# Nanobody variants against bacterial 6-O-methylguanine DNA methyltransferase

Target, 6-O-methylguanine DNA methyltransferase: MSDFFDRVYEVVARIPAGRVTTYGHIAAFLGAKRSARTVGWAMNQAAGTGLPCHRVVNRVGALSGRHAFEGPFVMEERLRSEGIAFKDDGCVDLGRHLWVPT

Starting nanobody, numbered sequentially along the chain: QVQLVESGGGLVQAGGSLRLSCAASGSTFSPALMGWYRQAPGKQRELVAAITRYGAAVYGDFVKGRFTISRGNAKNTVYLQMNSLSVEDTAVYYCAALSLIGRPRLKLYWGQGTQVTVSS

Co-folded model of the target and the binder:
């Protein structure tokens, strides 16, 4: 568990500003494609640490992790300040902003 | 219990450099993440830099390549090399660490802070 979280944080640190990735892409990159929920828990634990946890969204681009931040709009505000576009349904436009770890 | 001890702060002329160090006490403490935050009077605490256990680093936007975070061989120590300092860098600098060992299972630890003052 701790080693997996460490690997998650390594990937998260690499996400560029203006881009997002998904819990599933991180899990798949780490060879653990069924562990997207565990990636989500790692994000909840590291929110507020300075790692760009706000750049990790769910598979449809929704800000499902917003509750880990100090207010209900903090995650969205940080993404918008980085130039992230949102669709009318409130999800990130993944067609423009998706970053897939390599 | 775990303590984070900062050192290396002080007074420096604009354009100068300082190196901050932070050491975590505790023989089994192995933080997943260590970092530096700063707070000037009347301002919110803001990220300066953070580094993962295996060396991936993130920086606050204001750093603009001037600072470098690194992790010592024992991995319980983090360093911040600060170059090209300006008056706007004057603040208390806090070390922080995220540990998976505590109960609840994750805990964020903070140091006491070290003052950095940049004079013109």

All structures and effects here come from comparing computer predictions of the complex, not from measurement.

## CDR3 and the target's Q45

The first candidate carries L106->N in CDR3, where the leucine rests against the target's Q45. Predicted affinity is higher, and this becomes the working design. N106 has no stable contact, but the binder's L100 now reaches Q45, so the benefit may be indirect.

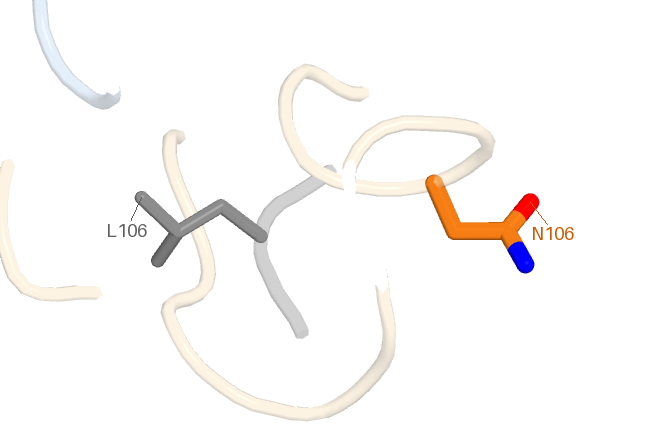
L106->N, with the old binder laid onto the new pose, the old side chain gray and the new one orange; target residues, blue in other close-ups, are too distant to draw. Dashes in these pictures mark polar contacts in a single prediction; the text goes by what most predictions agree on, which may be fewer bonds.

## CDR2 along the target's first helix

Y54->R replaces a tyrosine that lies against the target's D6 and E10 and hydrogen-bonds to E10 through its backbone. The predicted effect is neutral, so Y54 stays. Arginine forms a salt bridge with the target's D3 but also approaches its positive R7, and the two effects may cancel.

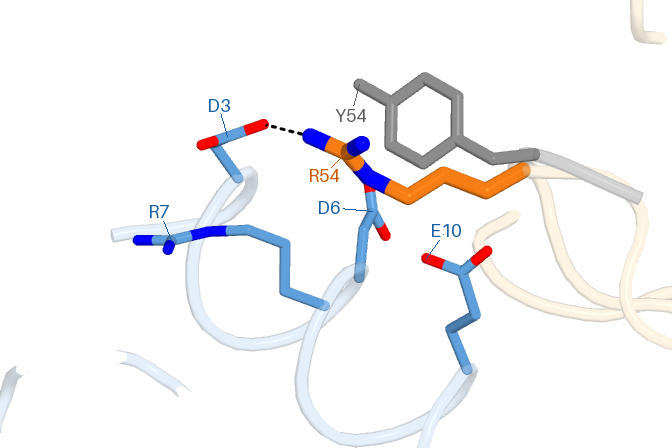
Y54->R with the target's D3, D6, R7 and E10.

A56->H enlarges a residue that sits against the target's E10. By the model, this candidate is less likely to bind. Histidine touches the target's A13 and R14 instead, and the binder's L100 loses Q45. A small side chain probably fits better beside E10.

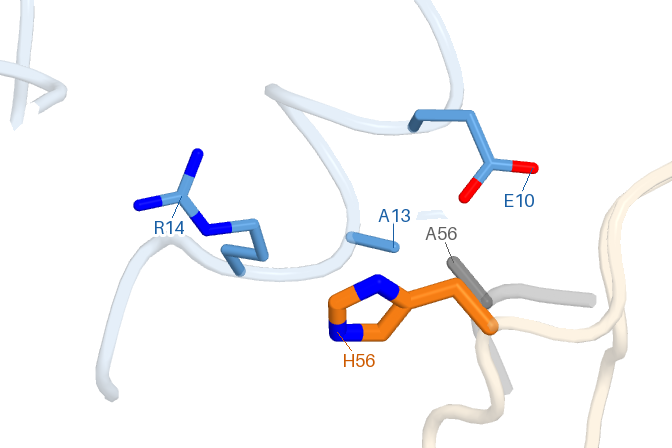
A56->H with the target's E10, A13 and R14.

## The middle of CDR3

L100->D changes a leucine that contacts the target's F5 and Q45. Predicted affinity is far lower. Aspartate only grazes the target's S2, and an added hydrogen bond from the binder's Y37 to the backbone of the target's G50 does not compensate. A charged group is probably costly to strip of water beside a phenyl ring.

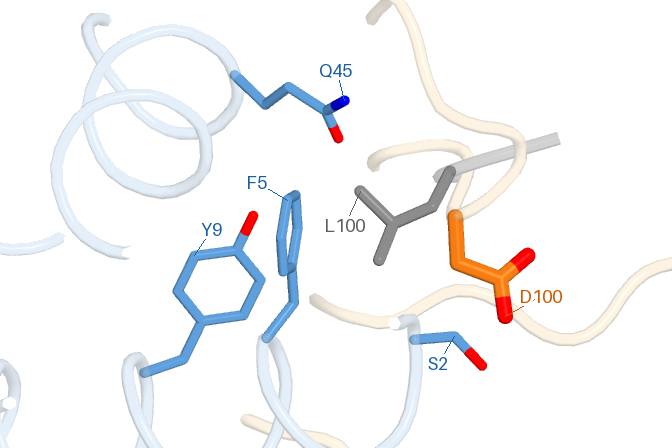
L100->D with the target's S2, F5, Y9 and Q45.

The next candidate combines R103->G and P104->G, at positions with no lasting target contact. The predicted effect is positive, and both edits enter the working design. The backbone of G104 hydrogen-bonds to the target's Q45, and the binder's V58 gains contact with the target's P52. Glycine's flexibility may let the loop settle closer, though neither edit can be credited alone.

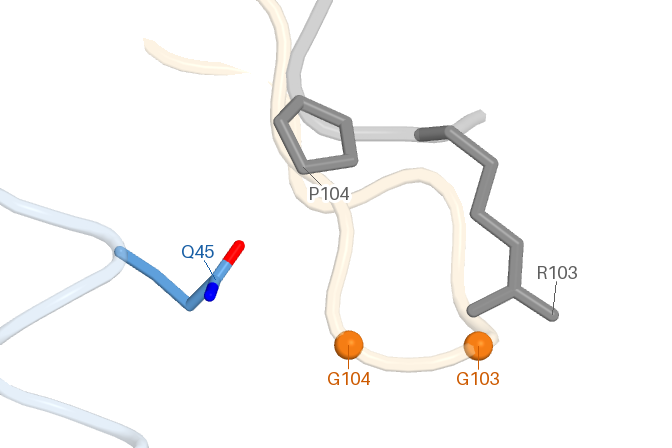
R103->G and P104->G with the target's Q45, the old binder laid onto the new pose.

## CDR1 and CDR2

A32->P in CDR1 comes with R53->H in CDR2. The alanine touches the target's Y9, and the arginine forms a salt bridge with its D6. This pair lowers predicted affinity. Both new residues keep the same neighbours, but the salt bridge disappears, as do contacts made by the binder's V58, L98 and L100. Histidine's mostly neutral ring is a plausible cause, although proline may also strain CDR1.

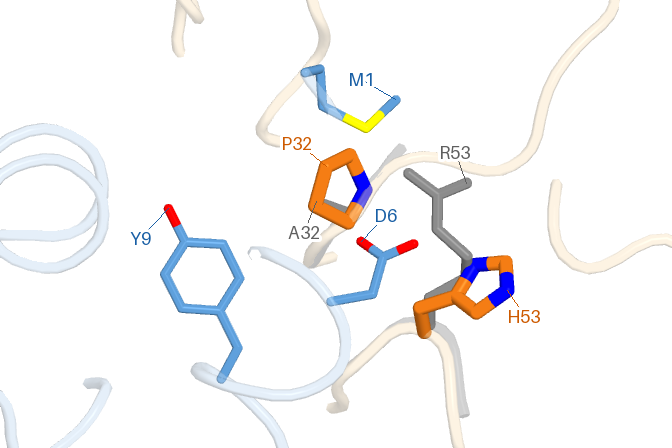
A32->P and R53->H with the target's M1, D6 and Y9.

V58->N puts an amide where valine meets the target's A13 and P52. The model makes this candidate much less likely to bind and cannot place it reliably. Those nonpolar neighbours presumably offer asparagine little to replace its hydrogen bonds with water.

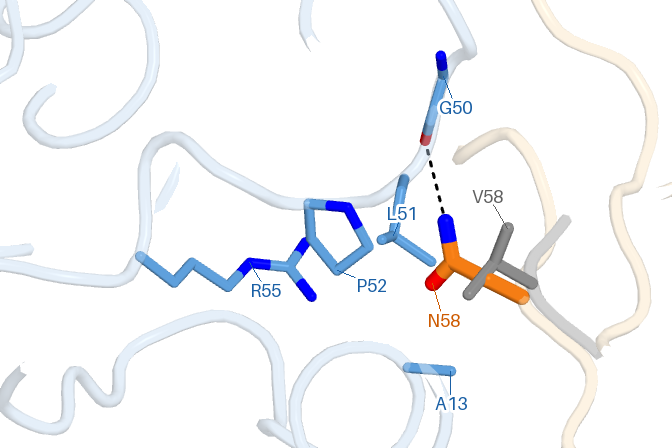
V58->N with the target's A13, G50, L51, P52 and R55.

Y54->R is now paired with A56->S. Both old residues touch the target's E10, and the tyrosine also touches its D6. The predicted effect is negative. R54 again pairs with the target's D3 while lying near its R7, and S56 hydrogen-bonds to E10. These polar contacts may not repay the lost packing on D6, but the two edits cannot be separated here.

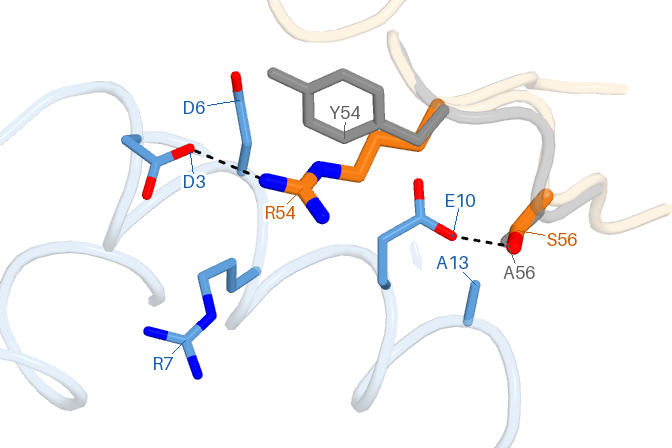
Y54->R and A56->S with the target's D3, D6, R7, E10 and A13.

R53->E reverses the charge of the residue that pairs with the target's D6. Predicted affinity falls steeply, and no dependable arrangement of the complex emerges. The likely reason is that an attraction has become a repulsion between two acids.

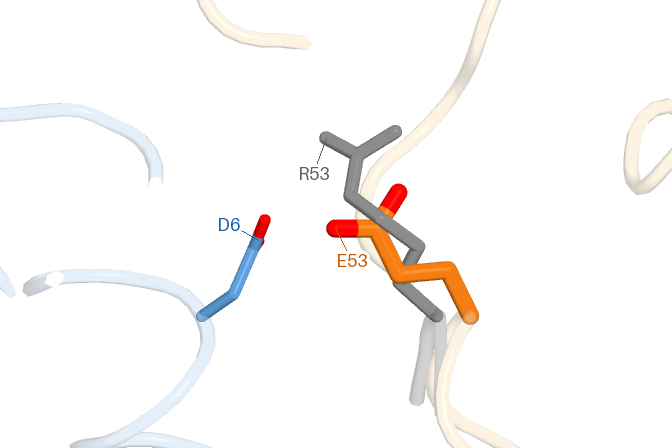
R53->E with the target's D6, the variant laid onto the earlier design's pose.

T52->H replaces a threonine that leans on the target's Y9 and hydrogen-bonds to its E10. Binding is far less likely, by the model, and the binder's placement is uncertain. Threonine supplies a methyl and a hydroxyl in little space, where an imidazole ring probably does not fit.

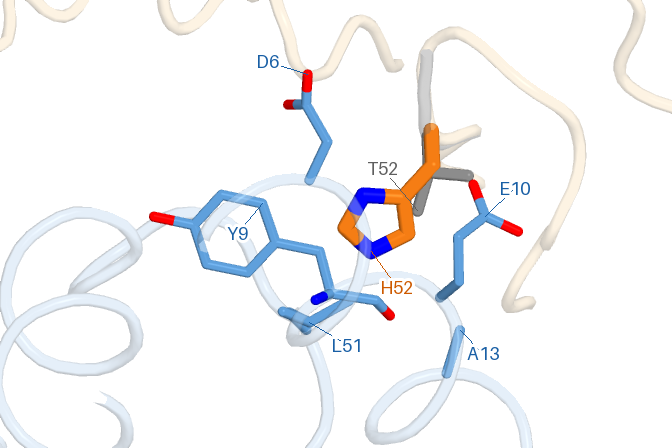
T52->H with the target's D6, Y9, E10, A13 and L51, the variant laid onto the earlier design's pose.

## The flanks of CDR3

L108->F alters a leucine that only brushes the target's loop at G48 and T49. Predicted affinity is lower. Phenylalanine settles against T49, while the binder's V58 loses the target's P52. The ring may shift the binder, but this exchange of contacts does not clearly explain the result.

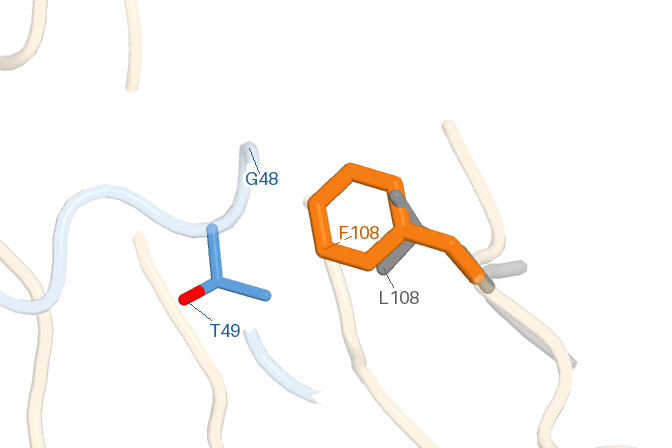
L108->F with the target's G48 and T49.

N106->D turns an amide into an acid. In the working design, N106 now lies against the target's Q45, with hydrogen bonds involving the backbone of each. The predicted effect is strongly negative, and the model finds no reliable binding position. Since the shape hardly changes, the likely cause is the new charge or the loss of a side-chain hydrogen-bond donor.

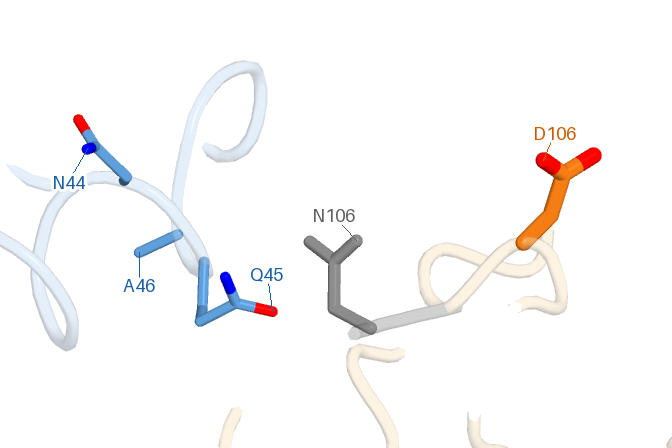
N106->D with the target's N44, Q45 and A46, the variant laid onto the earlier design's pose.

N106->Y puts an aromatic ring at the same position beside the target's Q45. Predicted affinity rises, and Y106 joins the working design. It keeps the packing and backbone hydrogen bond to Q45 and reaches the target's F5, which the binder's L100 gives up. Elsewhere, the binder's Y54 hydrogen-bonds to the target's D3, and its L108 meets the target's T49. Tyrosine probably helps by spanning two helical parts of the target.

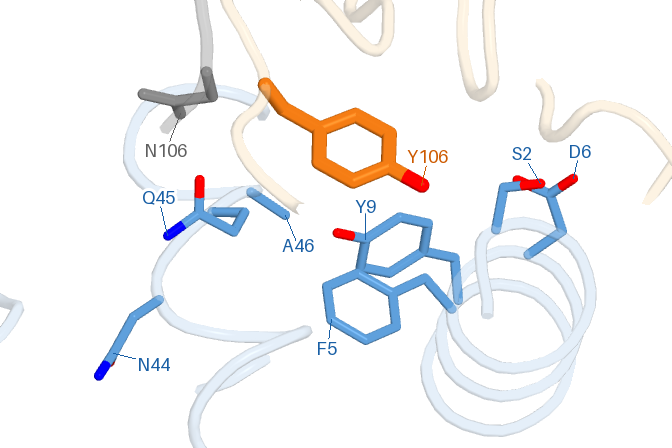
N106->Y with nearby target residues, including F5, Y9 and Q45.

L100->Y changes a leucine that by now only skims the target's S2. Predicted affinity is about the same, and L100 stays. The tyrosine finds no consistent partner. With Y106 covering the target's F5, position 100 may matter less than when aspartate was tried there.

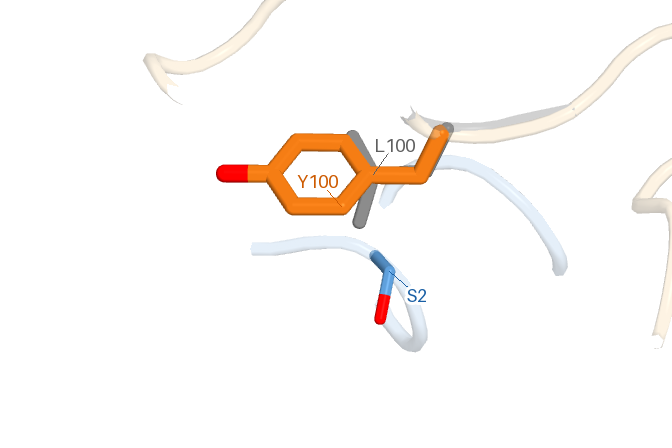
L100->Y with the target's S2.

## Around the target's D3, F5 and D6

One candidate joins Y54->R with Y106->L. Y54 hydrogen-bonds to the target's D3 and touches its D6, while Y106 contacts its F5 and Q45. The model rates the pair less likely to bind. L106 keeps those contacts and adds the target's Y9. R54 forms the D3 salt bridge near the target's R7, and the binder's A56 loses its backbone hydrogen bond to E10. That loss may contribute, but this candidate alone cannot assign it to either edit.

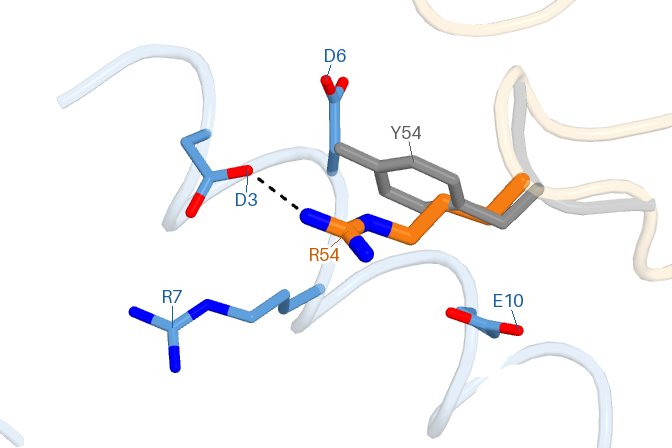
Y54->R with the target's D3, D6, R7 and E10.

R53->Y and G55->A change the arginine paired with the target's D6 and a glycine in faint contact with its E10. Together, their predicted effect is negative. Y53 rests on D6 without a salt bridge, and A55 has no regular contact. Loss of the positive charge would fit every edit tried at position 53, though the alanine may share the cost.

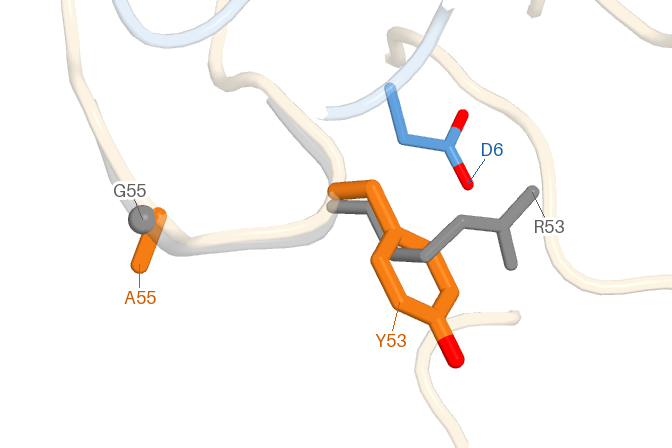
R53->Y and G55->A with the target's D6.

Y54->R is tried alone again, now with the tyrosine hydrogen-bonded to the target's D3 and lying against its D6. Predicted affinity is lower. Arginine forms a salt bridge with D3 and touches D6 and E10, so the contacts offer no clear explanation. The same edit was neutral earlier, which suggests that its effect depends on the rest of the binder.

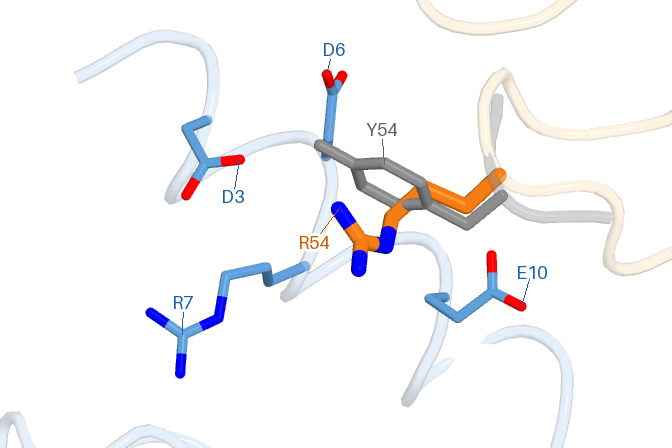
Y54->R with the target's D3, D6, R7 and E10.

## The whole interface

The best design overall carries R103->G, P104->G and L106->Y, the last by way of asparagine. By the model, it is far more likely to bind than the starting nanobody, and its interface is predicted with confidence.

Its sequence: QVQLVESGGGLVQAGGSLRLSCAASGSTFSPALMGWYRQAPGKQRELVAAITRYGAAVYGDFVKGRFTISRGNAKNTVYLQMNSLSVEDTAVYYCAALSLIGGGRYKLYWGQGTQVTVSS

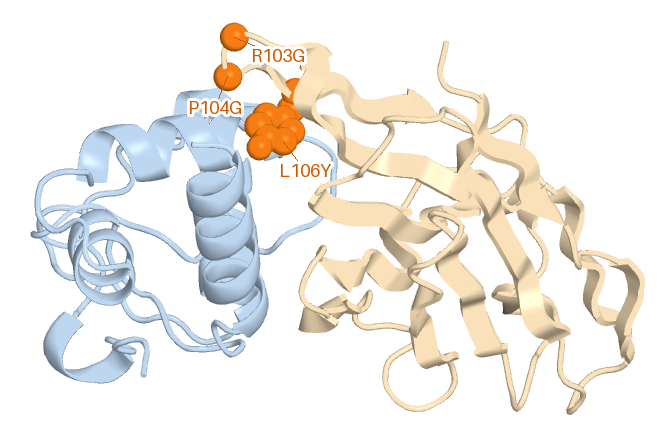
The final complex, with the target pale blue, the binder pale orange and side chains that differ from the start shown as orange spheres.

In CDR2, the predictions favor a close match to the target's acidic first helix: a positive R53 for D6, a compact, hydrogen-bonding T52 and a small A56 for E10, and Y54 for D3 and D6. Beside them, position 58 suits a nonpolar side chain against the target's A13.

In CDR3, they favor the glycine pair at 103 and 104, with G104 finally hydrogen-bonding through its backbone to the target's W41. They also favor a tyrosine at 106 spanning the target's F5 and Q45. The binder's A32 and L98 cover the target's Y9, and its L33, Y37 and L47 meet the target's loop from T49 to L51, although none of these five is tested alone.

The predictions argue most strongly against acids at binder positions 53, 100 and 106, histidine at 52 and asparagine at 58. They also disfavor histidine at 56, phenylalanine at 108 and, in the final setting, arginine at 54, even though each makes new contacts.